Mutating a minibinder against SlyD

The target is the FKBP-type peptidyl-prolyl cis-trans isomerase SlyD from the Bacteroidota/Chlorobiota group.

Target sequence: MKIEKDKVVYISYTLSSVDDGHQVVGQAPATEPFAYIHGHEFALPALEKHLEGLSKDDSFDFILTPEEGFGEYYEDNMVGYPLQAFRDQNYPEELLKIGEIVPLQDEDGYPLDGVIISIDDEMVTIDFNHPFAGRNLHYQGKVLDVRNATSEEILQGIVKGM

Starting binder: MENYYADFEGLSSNLQGFLLIVSYKRSKKRRKSSKKPAKPRVLIILNYEEFIKSDSEEAIIFKALRLFWRELYKKLR

Computed backbone of the complex, before any changes:
């Protein structure tokens, strides 16, 4: 049975960042596979593209470029804000540190999550780039199983029996 | 016991996959709404404790993203 739209796909994989010495940044072992319904953007589109037409026991090994993945890194997505703006809102002081993830919203109410990359007496700089922005990502893995999805699985985007 | 859990504690394979596609879609939507990425002009600072305690879909996703992104930033910095 080949991977195509409306199939449930079970994979094991290692995801690594090529540009960071192949540092592992995601994993799905064979004992706890990643499972998704193909052709509905329940998984990365570029992953679906590379898995299309593969069958059970086939291996895959490919690099996801920034264009296919999470885009380029942009310095314009690093934004400075007055530290006092956070303190005026009683933001927890223990969370005003480099590396902390800040849950913000834009004017339209959409989630805007960023990481504090610098902080001094006056300013907090927040990086809104995706952690994978500008990075080449290496997928290595195996197709463990392929089956037909049910109508309920397709509607909900949830693989049953897991 | 796989060493995977030591690196991504609290993040099952399916949760990792879900967080990747959610963050991909959010990242792509942001790029599409700005012809060239631009600074957010307005930030709404949520009441952090009320947000975290709300158990809204957004708060649940944020808590999981925070775990995943903390590990990613350790590895990528």
């Amino acid at each position: 049975m080949k991977i195509e739209k409306d199939k449930v796909v079970y994979i094991s994989y290692t995801l690594s960042s090529v540009d960071d010495g192949h540092q592992v940044v995601g994993q799905a072992p064979a004992t706890e596979p990643f499972a998704y319904i193909h052709g509905h953007e329940f998984a990365l589109p570029a992953l679906e593209k590379h898995l299309e037409g593969l069958s059970k026991d086939d291996s895959f090994d490919f690099i996801l470029t920034p264009e296919e993945g999470f885009g380029e890194y942009y310095e314009d997505n690093m934004v400075g804000y007055p530290l006092q703006a956070f303190r005026d809102q009683n933001y927890p002081e223990e969370l005003l540190k480099i590396g902390e993830i800040v849950p913000l919203q834009d004017e339209d109410g959409y989630p805007l999550d960023g990481v504090i990359i610098s902080i001094d007496d006056e300013m907090v700089t927040i990086d809104f780039n995706h952690p994978f922005a500008g990075r080449n990502l290496h997928y290595q893995g195996k197709v463990l199983d392929v089956r037909n999805a049910t109508s309920e699985e397709i509607l909900q985007g949830i693989v049953k029996g897991m | 016991m796989e060493n995977y859990y030591a690196d991504f504690e609290g993040l099952s394979s399916n949760l990792q996959g879900f967080l990747l596609i959610v963050s991909y879609k959010r990242s792509k939507k942001r790029r599409k709404s700005s012809k060239k990425p631009a600074k957010p002009r307005v930030l709404i600072i949520l009441n952090y404790e009320e947000f975290i305690k709300s158990d809204s879909e957004e708060a649940i996703i944020f808590k999981a993203l925070r775990l995943f992104w903390r590990e990613l930033y350790k590895k990528l910095r």

All structures and binding changes here are computed predictions, not measurements.

Round 1. N14Q+I21N+L43I is predicted to strengthen binding over the starting design and becomes the reference. In the binder's second helix, Gln14 keeps a hydrogen bond to the backbone of target Ala35 and adds contact with target Phe34, Ala35 and Met162. Asn21 trades some of isoleucine's packing for hydrogen bonds to the backbone of target Glu41 and Phe42, which may suit a small amide better. Loop residue Ile43 keeps leucine's partners, target Tyr81 and Leu104. No single mutation can be credited.

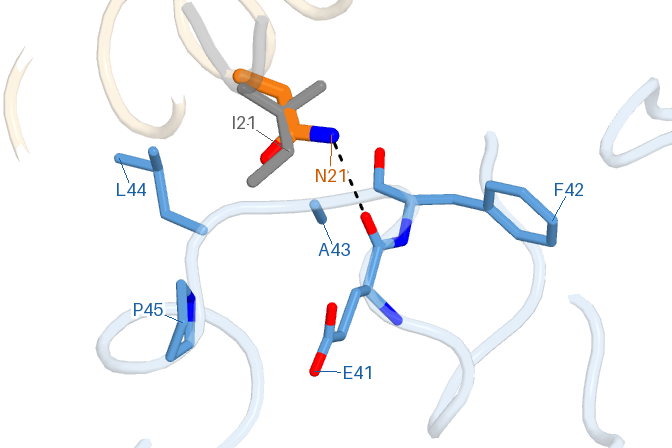
I21N near target Glu41 to Pro45, with the old side chain gray, the new one orange and target residues blue. The close-ups each come from a single predicted structure, whose polar contacts are dashed; some don't hold up in repeat predictions, and the text doesn't count them.

Round 2. Following Y4Q+R66M+R70Q+Y73H, predicted binding is greatly reduced, and the reference stays. In the binder's fourth helix, Gln70 lacks the charge to pair with target Glu100, and His73 only grazes target Val115, where tyrosine also covered Ile101 and Pro131. Met66 still meets target Ile101, while Gln4 loses target Val24 and Gln27. Lost charge pairing and nonpolar cover could both contribute.

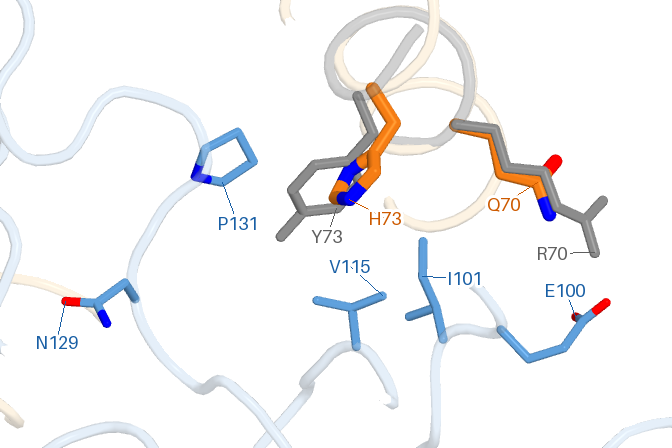
Y73H and R70Q with target Glu100, Ile101, Val115 and Pro131.

Round 3. With S23D+R31K+F68K, the complex is expected to be much less stable. Binder Lys31 loses arginine's hydrogen bond to the backbone of target Gly69 and its contact with Phe70 and Gly71. Asp23 still bonds to target His130, and Lys68 gains a bond to the backbone of target Val25. Placing new charges at the interface may cost more than these bonds repay.

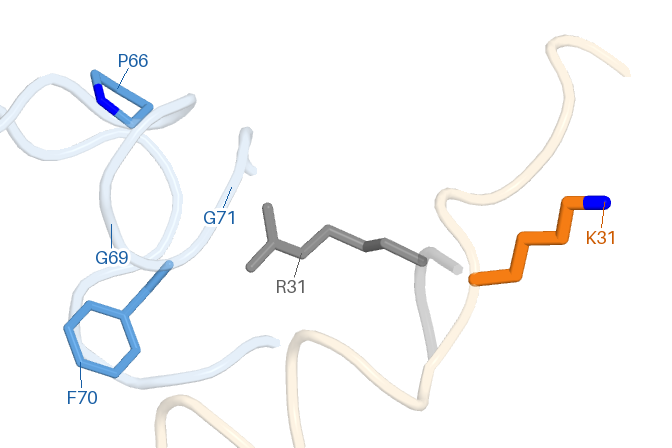
R31K beside target Gly69, Phe70 and Gly71.

Round 4. The Y4F+P40V+I45T+K75A variant is judged far worse than the reference in predicted binding. In the binder's long loop, Ile45 lies against target Ala85, Phe86, Gln89 and Leu104, a largely hydrophobic patch that the smaller, polar threonine scarcely reaches. Phe4 and Ala75 also give up packing, and position 40 remains marginal.

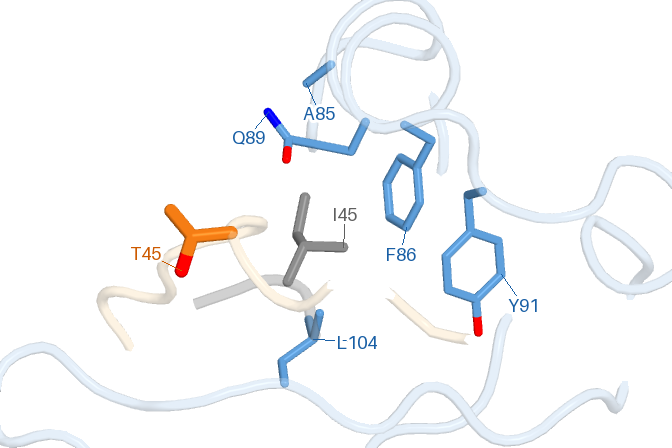
I45T with target Ala85, Phe86, Gln89 and Leu104.

Round 5. Once Y5H+S13N+Q14N+R26E is made, the modelled grip is far looser. Binder Glu26 replaces a salt bridge to target Asp113 with a like charge and makes no lasting contact. Asn14 gives back the packing gained in round 1. Asn13 bonds to target Glu32 but loses serine's backbone bonds there, and position 5 had little contact to lose.

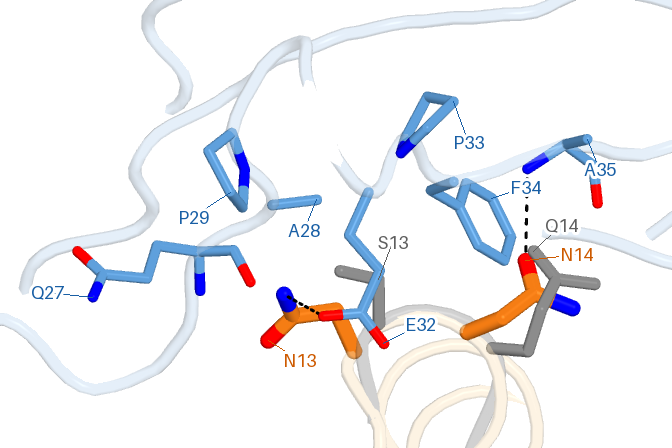
S13N and Q14N near target Ala28, Glu32, Phe34 and Ala35.

Round 6. Y5F+I44H+F62I is predicted to weaken binding sharply. Binder His44 keeps the backbone-to-backbone hydrogen bond with target Gln105 but loses isoleucine's packing along Gln105, Asp106 and Glu107. Ile62 only brushes target Pro103, whereas the broad phenylalanine ring also covered Ile101. Phe5 makes no stable contact. Lost side-chain packing is a plausible cause.

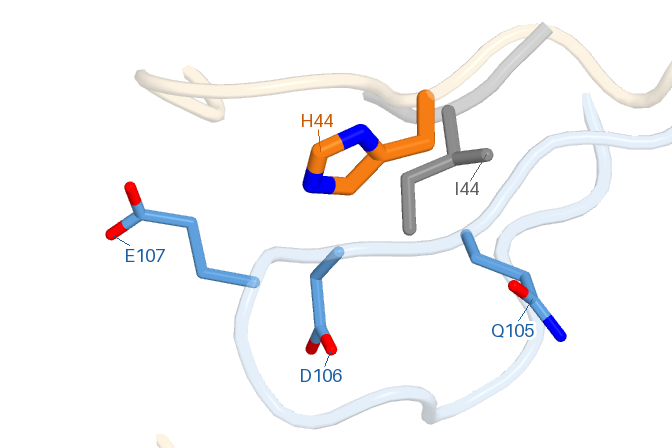
I44H alongside target Gln105, Asp106 and Glu107.

Round 7. After K35M+K36N+I44S+W69Q, computed binding is reduced. Binder Ser44 likewise keeps only the backbone bond, again suggesting that the isoleucine side chain matters. Gln69 still meets target Ile101 and Pro131, though with less nonpolar surface than tryptophan offers. Loop positions 35 and 36 have little contact before and none that persists after.

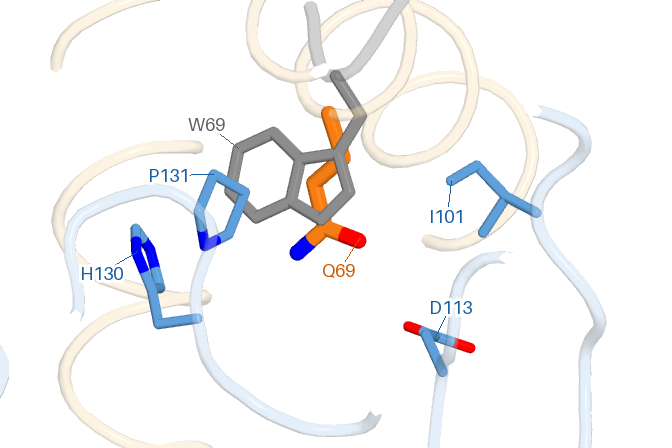
W69Q with target Ile101, Asp113, His130 and Pro131.

Round 8. With S27Q+K29Y+E49D+R70K, the complex is expected to be more stable, and this variant becomes the reference. Binder Lys70 keeps the salt bridge to target Glu100 and now lies against that residue too. Gln27 retains the bond to the backbone of target Phe70, Tyr29 retains contact with target Tyr110, and Asp49 just reaches target Pro92. Elsewhere, binder Lys36 gains a salt bridge to target Asp76 and binder Pro37 a backbone bond to target Asn77, while binder Arg31 loses contacts. The gain may partly reflect a better-seated loop.

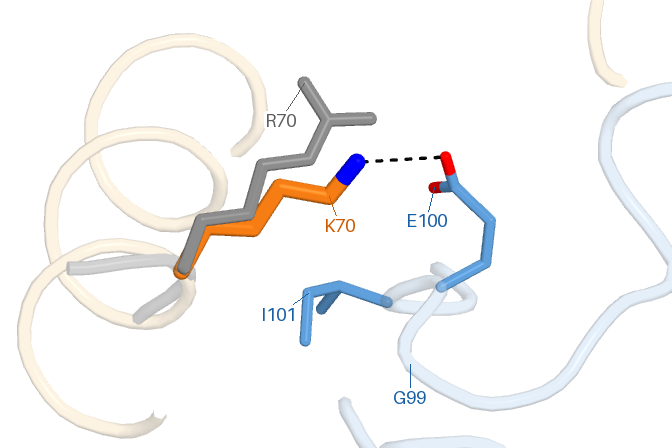
R70K near target Gly99, Glu100 and Ile101.

Round 9. The R26Q+K35A+I45L variant is judged a weaker binder in the prediction, so the round 8 design remains the reference. Neutral Gln26 keeps target Tyr110 but loses Pro111 and the Asp113 salt bridge. Leu45 stays in its hydrophobic patch, exchanging target Ala85 for Tyr91, and Ala35 drops a faint contact with target Tyr74.

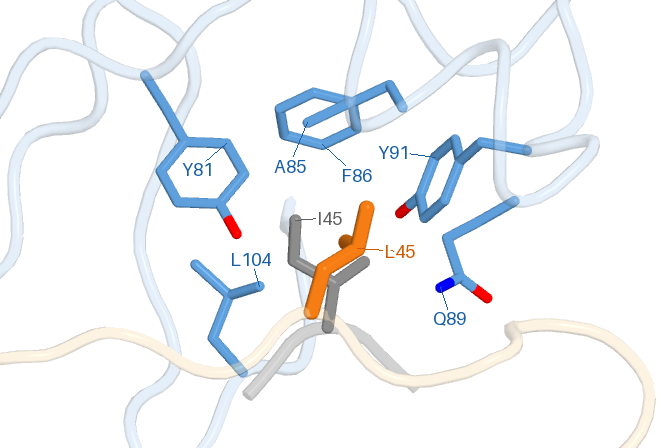
I45L with target Ala85, Phe86, Gln89, Tyr91 and Leu104.

Round 10. Once N3K+R26Q+K35A is made, the binder is predicted to hold the target more loosely. Binder position 3 has no lasting contact either way, and Gln26 loses the same partners as before. The shared R26Q+K35A pair is thus the likely liability in both rounds, with the lost salt bridge the clearest suspect.

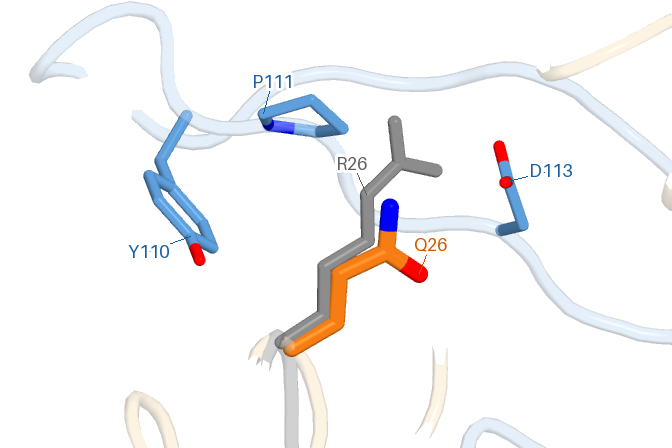
R26Q beside target Tyr110, Pro111 and Asp113.

Round 11. S13L+N21L+R26M+V42Y greatly weakens predicted binding. Binder Leu13 loses the hydrogen bonds to target Glu32, Leu21 those to the backbone of target Glu41 and Phe42, and Met26 the bridge to target Asp113. Tyr42 meets target Glu107 as valine did. Both leucines find packing, but nonpolar contact seems a poor substitute for these polar links.

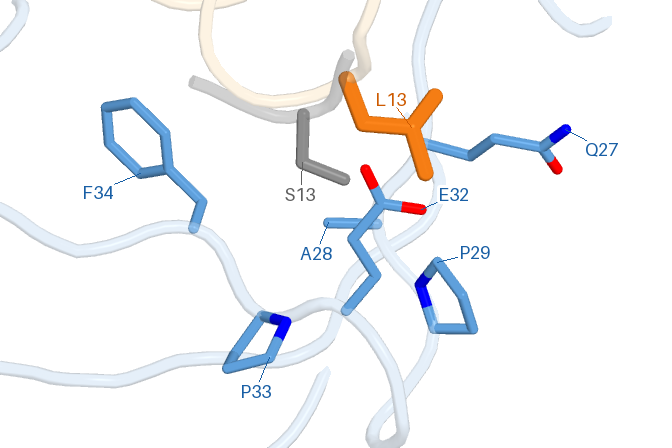
S13L near target Ala28, Pro29 and Glu32.

Round 12. Following N21R+K36R+F51H, modelled binding is much reduced. Binder Arg21 keeps the backbone bond to target Glu41 but not to Phe42, and nearby binder Lys25 loses target Glu41, perhaps through crowding. Arg36 preserves the bridge to target Asp76 but leaves Tyr74, and His51 still meets target Pro103. These modest changes do not fully explain so large a drop.

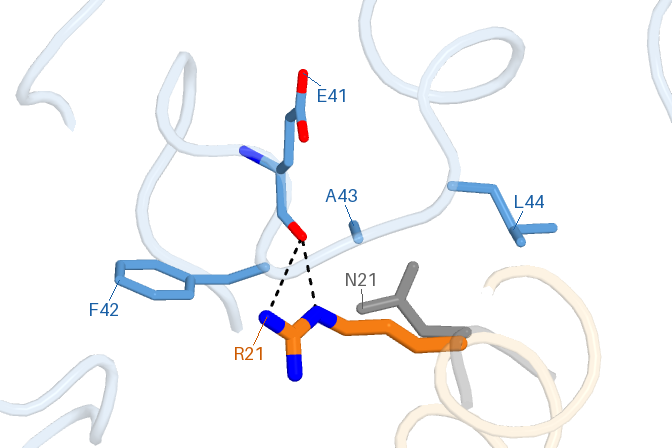
N21R with target Glu41, Phe42, Ala43 and Leu44.

Round 13. With R31P+I44T+F51L+R66H, the predicted complex is far less stable. Binder His66 keeps target Ile101 but loses arginine's salt bridge to Glu100. Thr44 retains only its backbone bond, and Leu51 hardly reaches target Pro103. Pro31 may disturb the second helix, which would fit binder Tyr29 and Arg30 also losing contacts.

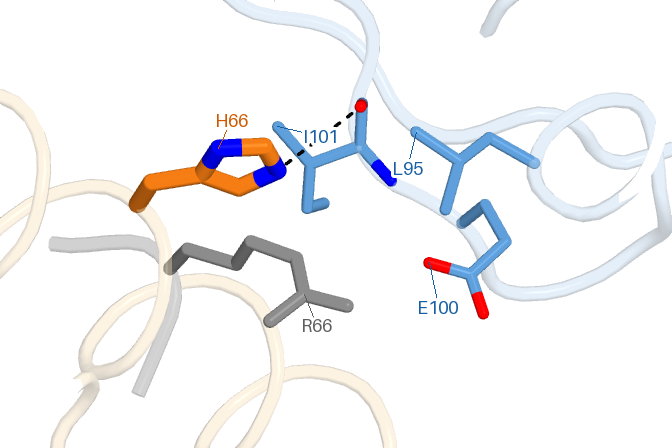
R66H near target Leu95, Glu100 and Ile101.

Round 14. The Y29R+L46Y+R66K+W69Y variant is judged about equal in predicted binding, and the reference is kept. Binder Tyr46 adds contact with target Pro103 and Leu104 and a hydrogen bond to Gln105. Lys66 loses the bridge to target Glu100, Tyr69 keeps target Ile101 and Pro131 but not Asp113, and Arg29 stays against target Tyr110. Gains may offset losses, or these positions may simply tolerate such swaps.

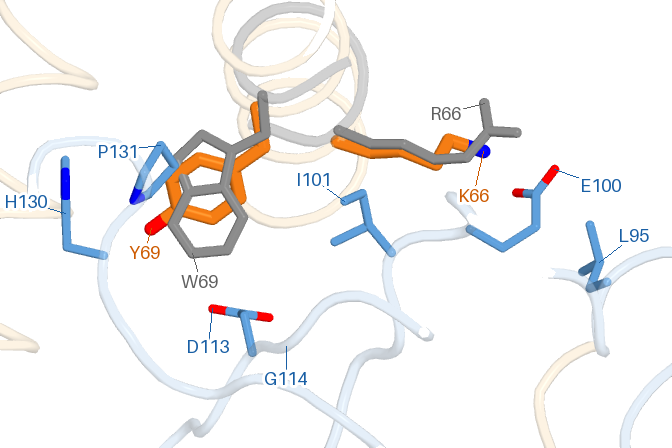
W69Y and R66K with target Glu100, Ile101, Asp113 and Pro131.

Round 15. Once Q14R+L46S+Y73F is made, the computed hold on the target is looser. Binder Arg14 loses glutamine's packing and its bond to target Ala35, and the small Ser46 no longer reaches target Gln105. Phe73 keeps target Val115 but trades Ile101 and Pro131 for Ile98 and Gly99. Any of these could contribute.

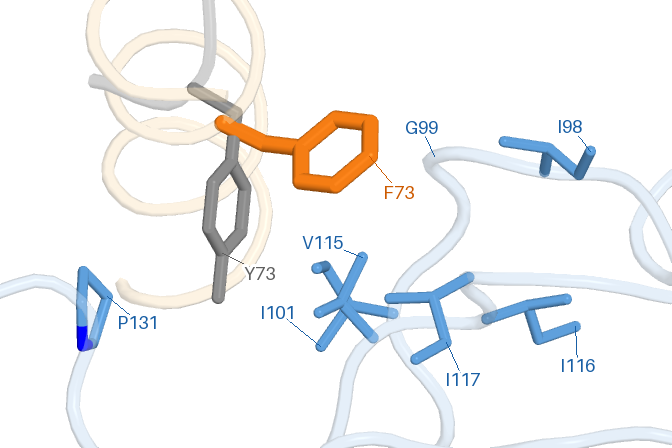
Y73F among target Ile98, Gly99, Ile101, Val115 and Pro131.

Round 16. Q16Y+R26Y+I43K+F62M is predicted to weaken binding greatly. Binder Tyr16 moves its hydrogen bond from the backbone of target Gln27 to that of Val25. Tyr26 bonds to the backbone of target Pro111 but loses the Asp113 bridge. Lys43 leaves target Tyr81 and Leu104, unlikely partners for a charge, and Met62 leaves target Ile101 and Pro103. The new bonds apparently fail to compensate.

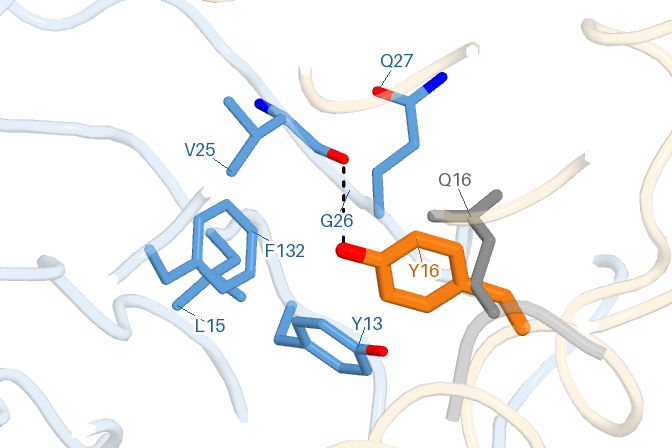
Q16Y near target Val25, Gly26 and Gln27.

Round 17. After S13M+N21V+L65Y, predicted binding is greatly reduced. None of the new residues keeps a lasting target contact, so the hydrogen bonds from binder positions 13 and 21 disappear, as does Leu65's contact with target Asp113. Binder Phe8, Gln14 and Gln16 also lose contacts, suggesting a shift in the whole pose.

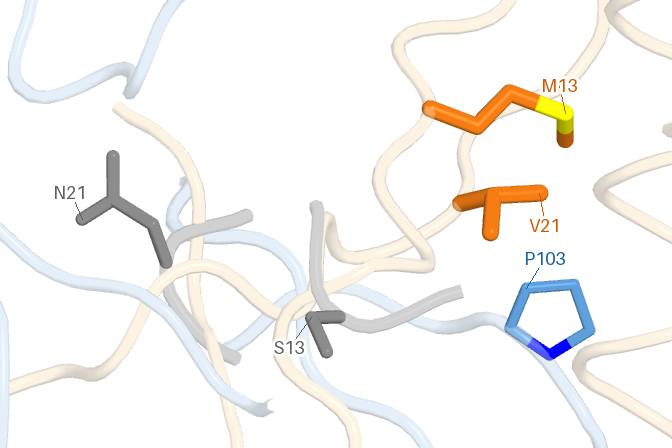
S13M and N21V, with the old binder overlaid on the new pose and target Pro103 drawn.

Round 18. With I43M+N47Y+Y48W+R66D, the complex is expected to be much less stable. Binder Asp66 puts a negative charge near target Glu100, probably a harsher change than merely losing the bridge, and Met43 leaves target Tyr81 and Leu104. Trp48 keeps tyrosine's partners, target Tyr91, Pro92, Leu95 and Pro103, while Tyr47 gains packing against target Gln89 and Asn90.

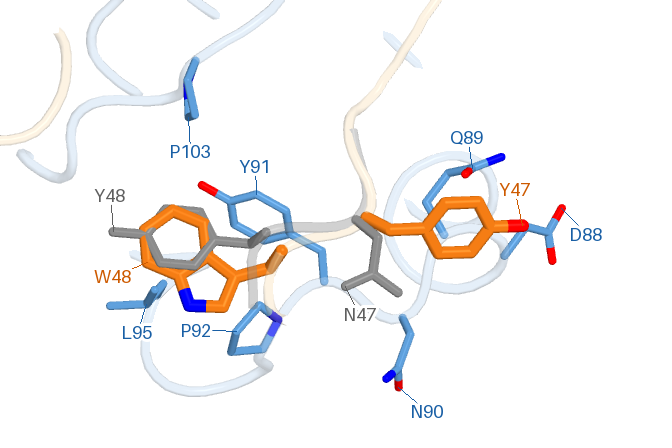
Y48W and N47Y with target Gln89, Asn90, Tyr91, Pro92, Leu95 and Pro103.

The best design is that of round 8, carrying N14Q+I21N+L43I+S27Q+K29Y+E49D+R70K. It is predicted to bind better than the start, with a confidently modelled interface.

Final binder: MENYYADFEGLSSQLQGFLLNVSYKRQKYRRKSSKKPAKPRVIIILNYDEFIKSDSEEAIIFKALRLFWKELYKKLR

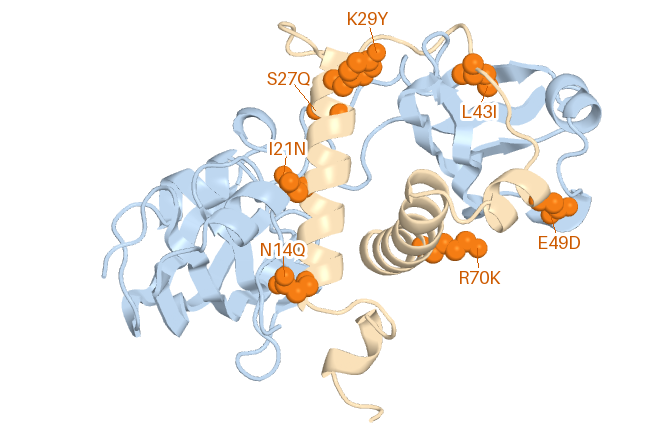
The final complex, with the target pale blue, the binder pale orange and side chains that differ from the start as orange spheres.

Since every round combines mutations, preferences at single positions are inferences. In the binder's second helix, the predictions favor compact polar side chains, Ser13, Gln14 and Asn21, that bond to the backbone of target Glu32, Ala35, Glu41 and Phe42. They favor positive charges facing the target's acids: binder Arg26 at Asp113, Lys36 at Asp76, and Lys70 and Arg66 at Glu100, though the Arg66 bridge appears dispensable.

The nonpolar contacts favor branched hydrophobic residues at binder positions 43 to 45, against target Tyr81, Phe86 and Leu104 to Glu107. They also favor aromatic rings at binder positions 48, 51, 62, 69 and 73, covering target Tyr91, Ile101, Pro103, Val115 and Pro131. The changes to avoid, by these predictions, are acids at binder positions 26 and 66, loss of Arg26, hydrophobic or bulky residues at 13 and 21, polar residues at 43 to 45, and removal of the ring at 62.